A binder at this site has to satisfy exposed charges and backbone polar groups while also covering the aromatic and proline rings that lie among them. The site spans helices and loops of a bacterial DUF433 domain-containing protein, and the binder is an antibody Fv.

Target sequence: MSTDVVRSVLVSRDPEVHSGDAVFLGTRVPVNTLVDYLKGGNTIDDFLENFPSVRRDQAMAALELLREVLLSE

Starting design: VH: EVQLVESGGGLVQPGGSLRLSCAASGFNLGFAVMNWVRQAPGKGLEWVGQIKDKKNGGTTHYAESVKGRFTISRDDSKNSLYLQMNSLKTEDTAVYYCARADQEHNLLLYWGQGTTVTVSS VL: DIVMTQTPLSLSVTPGQPASISCKSSQSLVNSDGYTLLNWVLQKPGQSPQRLIYEVSNRYSGVPDRFSGSGSGTDFTLKISRVEAEDVGVYYCMQTVKGTTFGQGTKLEIK

In silico complex, binder last:
């Protein structure tokens, strides 16, 4: 499955939601918020508890996509 | 483990001032939406106010019953939340709880043990 | 402001029997994103409040499945299918659509 296909089912962009920032599909939570939480020393469990609209599989899929992008040519 | 410990409660006369503290551990206060909720003796729960996380500007909101008299602040370096109470009235007598909310829907996820404020002449 | 009204205010139940608590709001609790922001909190005797149910029907981790929430719009119900001694305490509904307000509380006792 291409990174473009995974991105299309993981995130959405709507000008009315955070000025069109990429959010987790079906939520108003920016994907960057997950990154900010991890960089701030918080756990995945902390993130999910604070953003209950985001499912665990979505957060994990974002991390898997990061890995695939970094490992791909 | 998330822990919230309130302190600073006591006896004060009407018109007086008091500052409550809430020491947080097990999470970064700067990433949290924090609330104060109170409970008068033998009564139900009453929301007092809220302070947003740092990314959302740390803005504050208050119940009408305390607006202009109470101020919520925090010190992220001490991982502590504060409630400054001025112009206290007898109806402010209550147990005061700090509580951590989630970031989306103000779900009150964790509560402290409370500190008692008594306002009487 | 949104007014939250609980009934009954006091409930005495024989162990093993069901209990039902009603919560009604003066306005819809559906926010602009379609979430219904009605939650339930339990305060056991001598303890601080604790989270129970969020967004009408979702139990927090560690909450027994004998607790269930239902409802929509302005009318909500908390049910306990088989009351146990550890369930005694005061149950509050609360809304978070506009500010935060609690119902009056329903005291559950064992008969």
């Amino acid at each position: 499955m291409s990174t473009d296909v995974v991105r299309s089912v993981l995130v959405s962009r709507d000008p009315e939601v955070h000025s069109g920032d990429a959010v987790f599909l079906g939520t108003r939570v920016p994907v960057n918020t997950l990154v900010d939480y991890l960089k701030g020393g918080n756990t995945i469990d902390d993130f999910l508890e604070n953003f209950p609209s985001v499912r665990r599989d979505q957060a994990m899929a974002a991390l898997e996509l990061l890995r695939e992008v970094l490992l791909s040519e | 483990e998330v822990q919230l410990v309130e302190s600073g409660g006591g006896l004060v006369q009407p018109g007086g001032s008091l500052r409550l503290s809430c020491a947080a551990s097990g999470f970064n206060l700067g990433f949290a939406v924090m609330n104060w909720v109170r409970q008068a003796p033998g009564k139900g729960l009453e929301w007092v106010g809220q302070i947003k996380d740092k990314k959302n500007g740390g803005t504050t909101h208050y119940a009408e019953s305390v607006k202009g008299r109470f101020t919520i602040s925090r010190d992220d370096s001490k991982n502590s939340l504060y409630l400054q109470m001025n112009s206290l009235k007898t109806e402010d007598t209550a147990v005061y709880y700090c509580a951590r909310a989630d970031q989306e829907h103000n779900l009150l996820l964790y509560w402290g043990q409370g500190t008692t404020v008594t306002v009487s002449s | 402001d949104i007014v939250m009204t609980q009934t009954p205010l006091s409930l005495s139940v024989t162990p093993g029997q069901p209990a039902s608590i009603s919560c009604k709001s003066s306005q819809s609790l559906v926010n602009s994103d379609g979430y219904t922001l009605l939650n339930w909190v339990l305060q056991k005797p001598g303890q601080s409040p604790q989270r129970l149910i969020y967004e009408v029907s979702n139990r927090y981790s560690g909450v027994p499945d004998r607790f269930s929430g239902s409802g929509s719009g302005t009318d909500f119900t908390l049910k306990i299918s088989r009351v146990e001694a550890e369930d005694v305490g005061v149950y509050y509904c609360m809304q978070t659509v506009k500010g935060t307000t609690f119902g009056q509380g329903t005291k559950l006792e064992i008969k």

All structures and outcomes described here come from a structural model, and are plausible predictions that no experiment has checked. Binder residues carry the prefix H: (heavy) or L: (light) and are numbered sequentially along each chain. Residues without a prefix belong to the target. Each trial applies its swaps to the baseline, the best design so far.

## Trial 1: H:R100S/H:Y110F

The double swap H:R100S/H:Y110F ranks far lower than the starting design. In CDR-H3, H:Y110 lies against E49 and hydrogen bonds to it, while H:R100 only grazes E49 and N50. The variant cannot be placed reliably on the target. Removing both a hydroxyl and a positive charge beside an acidic residue is a plausible cause, but the effects cannot be separated.

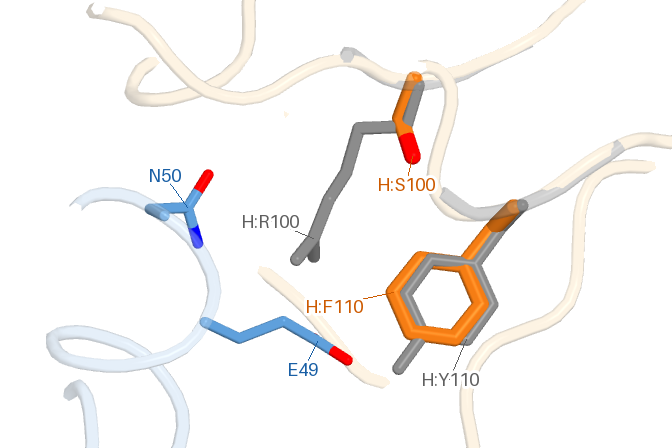
H:R100S/H:Y110F overlaid on the baseline pose near E49 and N50, with old side chains in gray, new ones in orange and target residues in blue. These views use one predicted model apiece and draw its polar contacts as dashes; the text follows the consensus of the predictions, so the two can differ.

## Trial 2: H:D102K

With H:D102K, predicted affinity falls sharply. The CDR-H3 aspartate rests against N50 and P52, and the lysine variant yields no dependable binding geometry. Either the longer side chain or the reversed charge could be responsible.

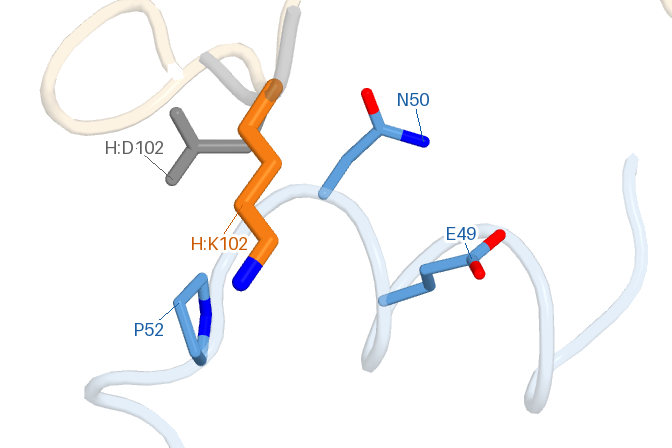
H:D102K beside target residues E49, N50 and P52.

## Trial 3: H:E104H

H:E104H is computed to be strongly unfavorable. This CDR-H3 glutamate contacts V29, F51 and P52, and hydrogen bonds to both the backbone and the side chain of S53. The histidine's contacts are uncertain, but its ring probably cannot reproduce the way a carboxylate accepts those bonds.

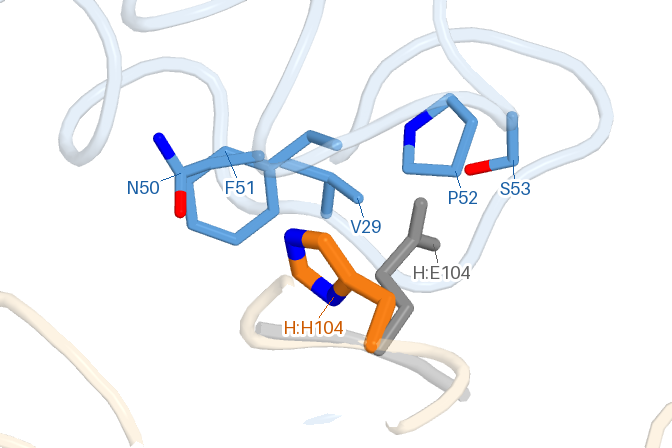
H:E104H overlaid on the baseline pose, with V29, F51, P52 and S53.

## Trial 4: H:N28L/H:D102W

The H:N28L/H:D102W variant is predicted to bind much worse, and its position on the target is unresolved. Leucine lacks the amide with which H:N28, in CDR-H1, hydrogen bonds to the G40 backbone. Tryptophan may also be too large for the place that H:D102 occupies against N50 and P52. Either swap could account for the loss.

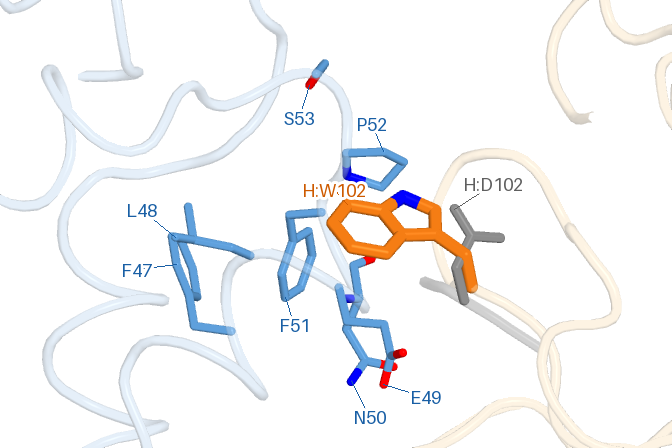
H:D102W overlaid on the baseline pose, with the target segment from F47 to S53.

## Trial 5: H:E104M/L:D33Y

Combining H:E104M/L:D33Y is predicted to be severely damaging. Methionine offers nonpolar surface but cannot match the glutamate's hydrogen bonding to S53. In CDR-L1, tyrosine removes the charge that lets L:D33 form a salt bridge with R28. No trustworthy complex emerges, and the share of each swap is unknown.

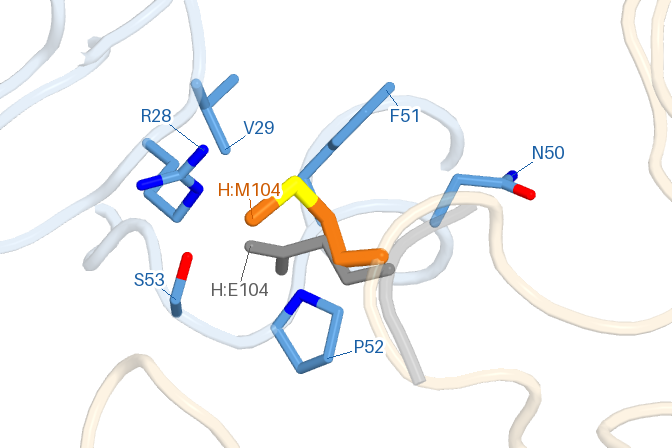
H:E104M overlaid on the baseline pose, with R28, V29, F51, P52 and S53.

## Trial 6: H:E104Q

H:E104Q ranks lower than the baseline. Glutamine has nearly the shape of glutamate, but it is neutral and replaces an accepting oxygen with a donating NH2. Although its contacts cannot be assigned, the result suggests that shape alone is not enough and that the site around S53 prefers a carboxylate.

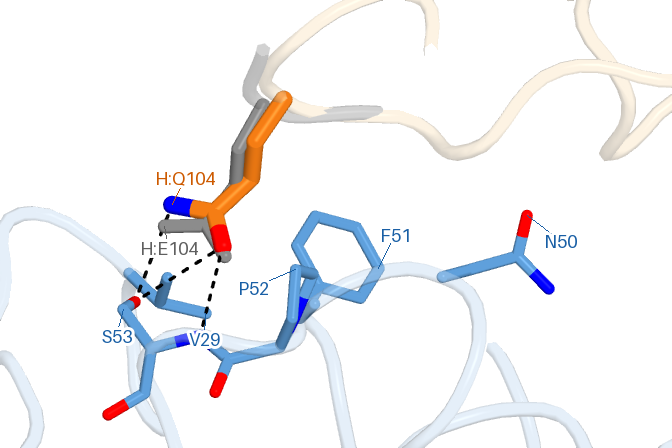
H:E104Q among target residues V29, F51, P52 and S53.

## Trial 7: H:Q103F

Predicted affinity falls with H:Q103F. The CDR-H3 glutamine lies against N50 and F51, and its main chain hydrogen bonds to that of N50. The variant has no well-defined placement. A bulky, rigid ring may hinder the close approach that backbone pairing requires.

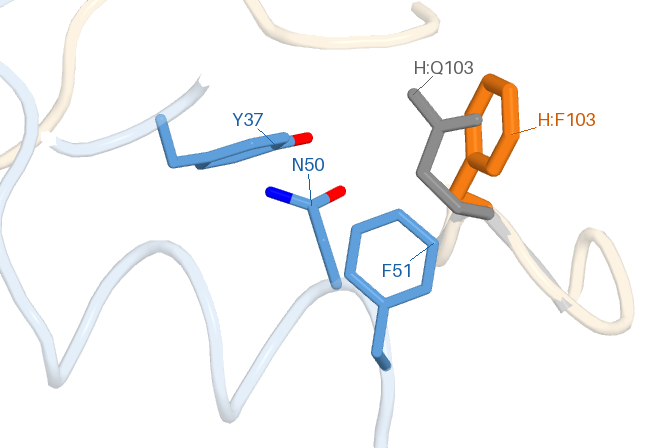
H:Q103F next to target residues Y37, N50 and F51.

## Trial 8: H:E104R

H:E104R is predicted to bind far worse, so the starting design remains the baseline. Arginine puts a longer, positively charged donor where glutamate accepts hydrogen bonds from S53, and the model settles on no reliable arrangement. Together with the histidine, methionine and glutamine variants, this points to a specific need for the acid.

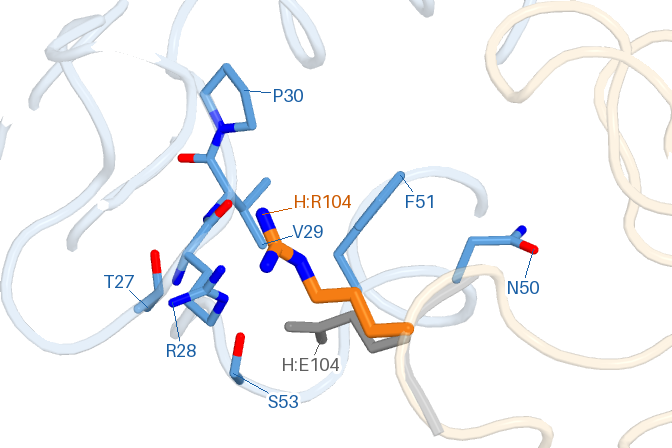
H:E104R overlaid on the baseline pose, with R28, V29, F51 and S53.

## Trial 9: H:R100K

H:R100K is computed to be favorable and enters the baseline. Where arginine only skims E49 and N50, lysine makes a hydrogen bond to N50. The positive charge is retained, and the compact ammonium group may be easier to position here than a broad guanidinium.

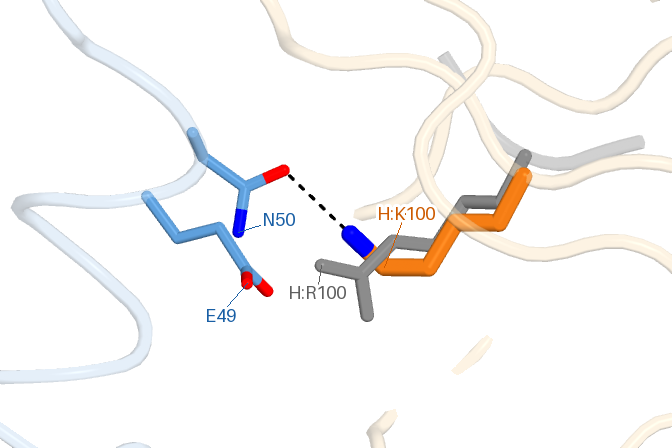
H:R100K beside target residues E49 and N50.

## Trial 10: H:D102S

Predicted affinity rises with H:D102S, which is carried forward alongside H:K100. Serine keeps the contact with N50 and gives up the one with P52. Its neighbor H:Q103 now meets Y37, hydrogen bonds to it, and gains a further bond from its own backbone to N50, while H:K100 loses its bond to N50.

A small, neutral residue may let the loop settle more closely, and it removes a negative charge near E49. A preference for small size would also fit the lysine and tryptophan variants.

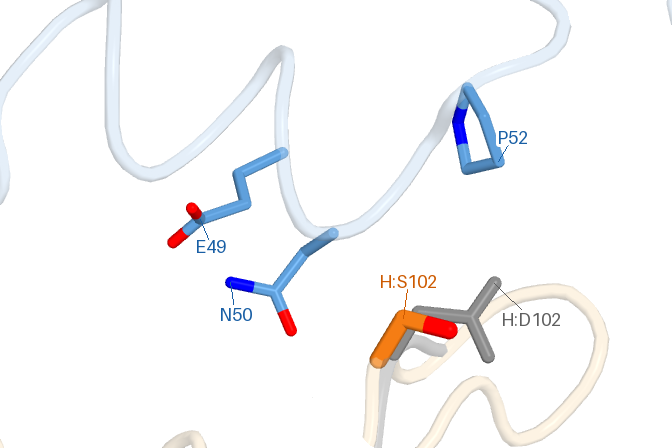
H:D102S with target residues E49, N50 and P52.

## Trial 11: H:L29F/H:Q103V

The pair H:L29F/H:Q103V is predicted to be advantageous, and both swaps join the baseline. Valine gives up the glutamine's interactions with Y37, but preserves the backbone hydrogen bonds to N50 and sits against N50 and F51. Its short, branched side chain may support the loop's conformation without the bulk of the phenylalanine tried earlier.

Position H:29, in CDR-H1, makes no persistent target contact as either leucine or phenylalanine, so any effect there is presumably indirect. Neither swap can be credited alone.

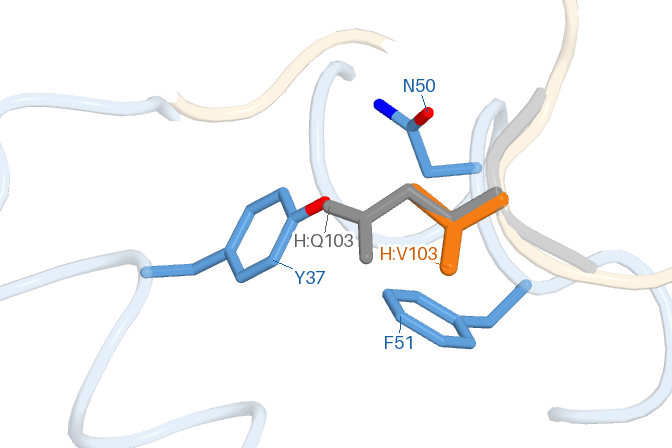
H:Q103V with target residues Y37, N50 and F51.

## Trial 12: H:K55A/H:K100R

H:K55A/H:K100R ranks about level with the baseline, which keeps both lysines. Alanine removes the salt bridge from H:K55, in CDR-H2, to D36, and H:F31 also loses contact with D36. Meanwhile, arginine at H:100 forms a salt bridge with E49, which the lysine only brushes, and H:N28 gains a hydrogen bond to N42. These gains and losses may cancel, or each may matter little.

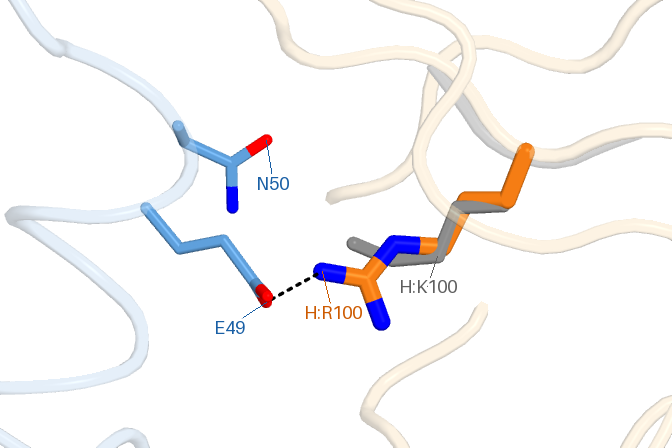
H:K100R next to target residues E49 and N50.

## Trial 13: L:E55D

L:E55D is predicted to be tolerated, with no clear gain, and is not retained. The CDR-L2 glutamate makes only glancing contact with P52. The shorter aspartate loses it, while H:H105 comes to rest against that proline. The position appears peripheral, at least for an exchange between acids.

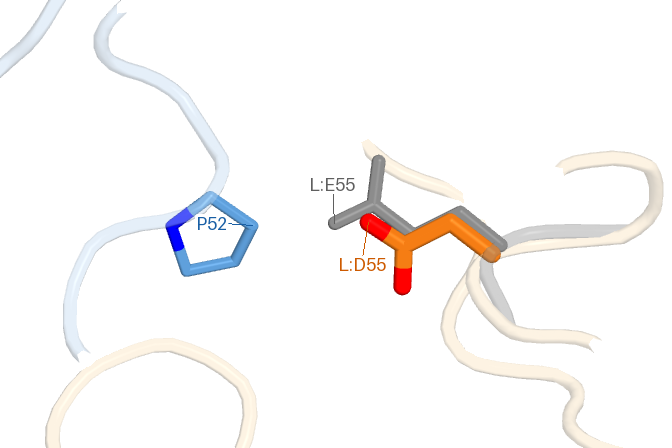
L:E55D near target residue P52.

## Trial 14: H:L107D

Predicted affinity is essentially unchanged by H:L107D, and the baseline stands. The CDR-H3 leucine leans on P52, whereas aspartate scarcely reaches it. H:H105 again gains contact with the proline, which may compensate for the lost nonpolar surface.

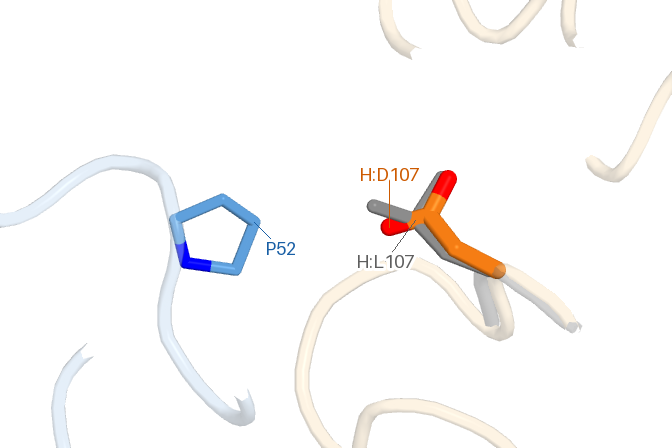
H:L107D beside target residue P52.

## Trial 15: L:Y35K

L:Y35K is computed to be roughly neutral and is not adopted. The CDR-L1 tyrosine hydrogen bonds to the G26 backbone and lies against S53, while lysine retains only a marginal contact with S53. The salt bridge from L:D33 to R28 and the contact of H:F31 with D36 also disappear. The contacts do not explain why these losses cost so little.

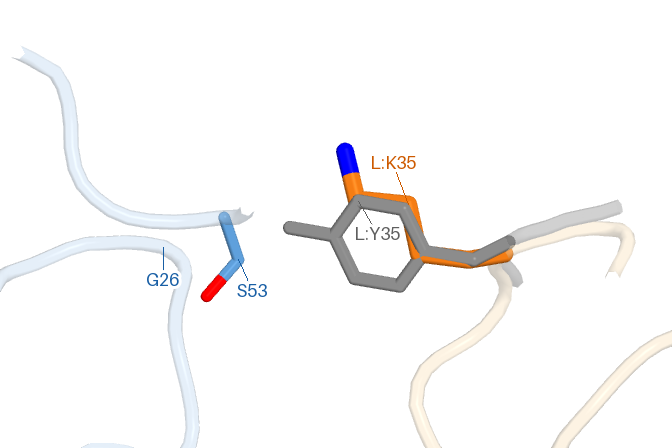
L:Y35K with target residues G26 and S53.

## The resulting design

The best design overall is the one from trial 11. It carries H:L29F/H:R100K/H:D102S/H:Q103V, ranks far higher than the starting design, and has a confidently modelled interface.

Final design: VH: EVQLVESGGGLVQPGGSLRLSCAASGFNFGFAVMNWVRQAPGKGLEWVGQIKDKKNGGTTHYAESVKGRFTISRDDSKNSLYLQMNSLKTEDTAVYYCAKASVEHNLLLYWGQGTTVTVSS VL: DIVMTQTPLSLSVTPGQPASISCKSSQSLVNSDGYTLLNWVLQKPGQSPQRLIYEVSNRYSGVPDRFSGSGSGTDFTLKISRVEAEDVGVYYCMQTVKGTTFGQGTKLEIK

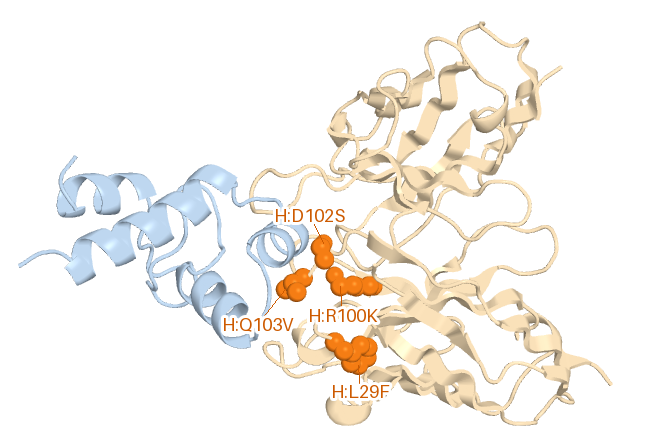
The whole final complex, with the target in pale blue, the binder in pale orange and side chains that differ from the start as orange spheres.

## What the predictions favor

The predictions favor an interface built on CDR-H3, running along the target from E49 to S53, with the backbones of H:V103 and H:E104 hydrogen bonded to N50. The clearest preference is for glutamate at H:104, which lies against F51 and P52 and bonds to S53. Nearby, the model favors a small, neutral serine at H:102 and a compact valine at H:103, the latter tested only together with H:F29. Lysine suits H:100, although its advantage over arginine is shown only in the starting background.

Around this core, H:L109, H:Y110 and the framework residue L:R51 meet E49 with nonpolar surface, a hydroxyl and a positive charge, respectively. H:F31 covers D36, Y37 and G40, H:N28 bonds to the G40 backbone, and L:D33 pairs with R28. None of these positions is varied alone, so their individual weight is uncertain. H:L107, L:Y35 and L:E55 each tolerate the swap tried, as does H:K55 when accompanied by H:K100R.

The predictions argue against replacing the H:104 carboxylate, even with its amide, and against long or bulky side chains at H:102 or a phenyl ring at H:103. They also disfavor removing the H:100 charge and the H:110 hydroxyl together from beside E49.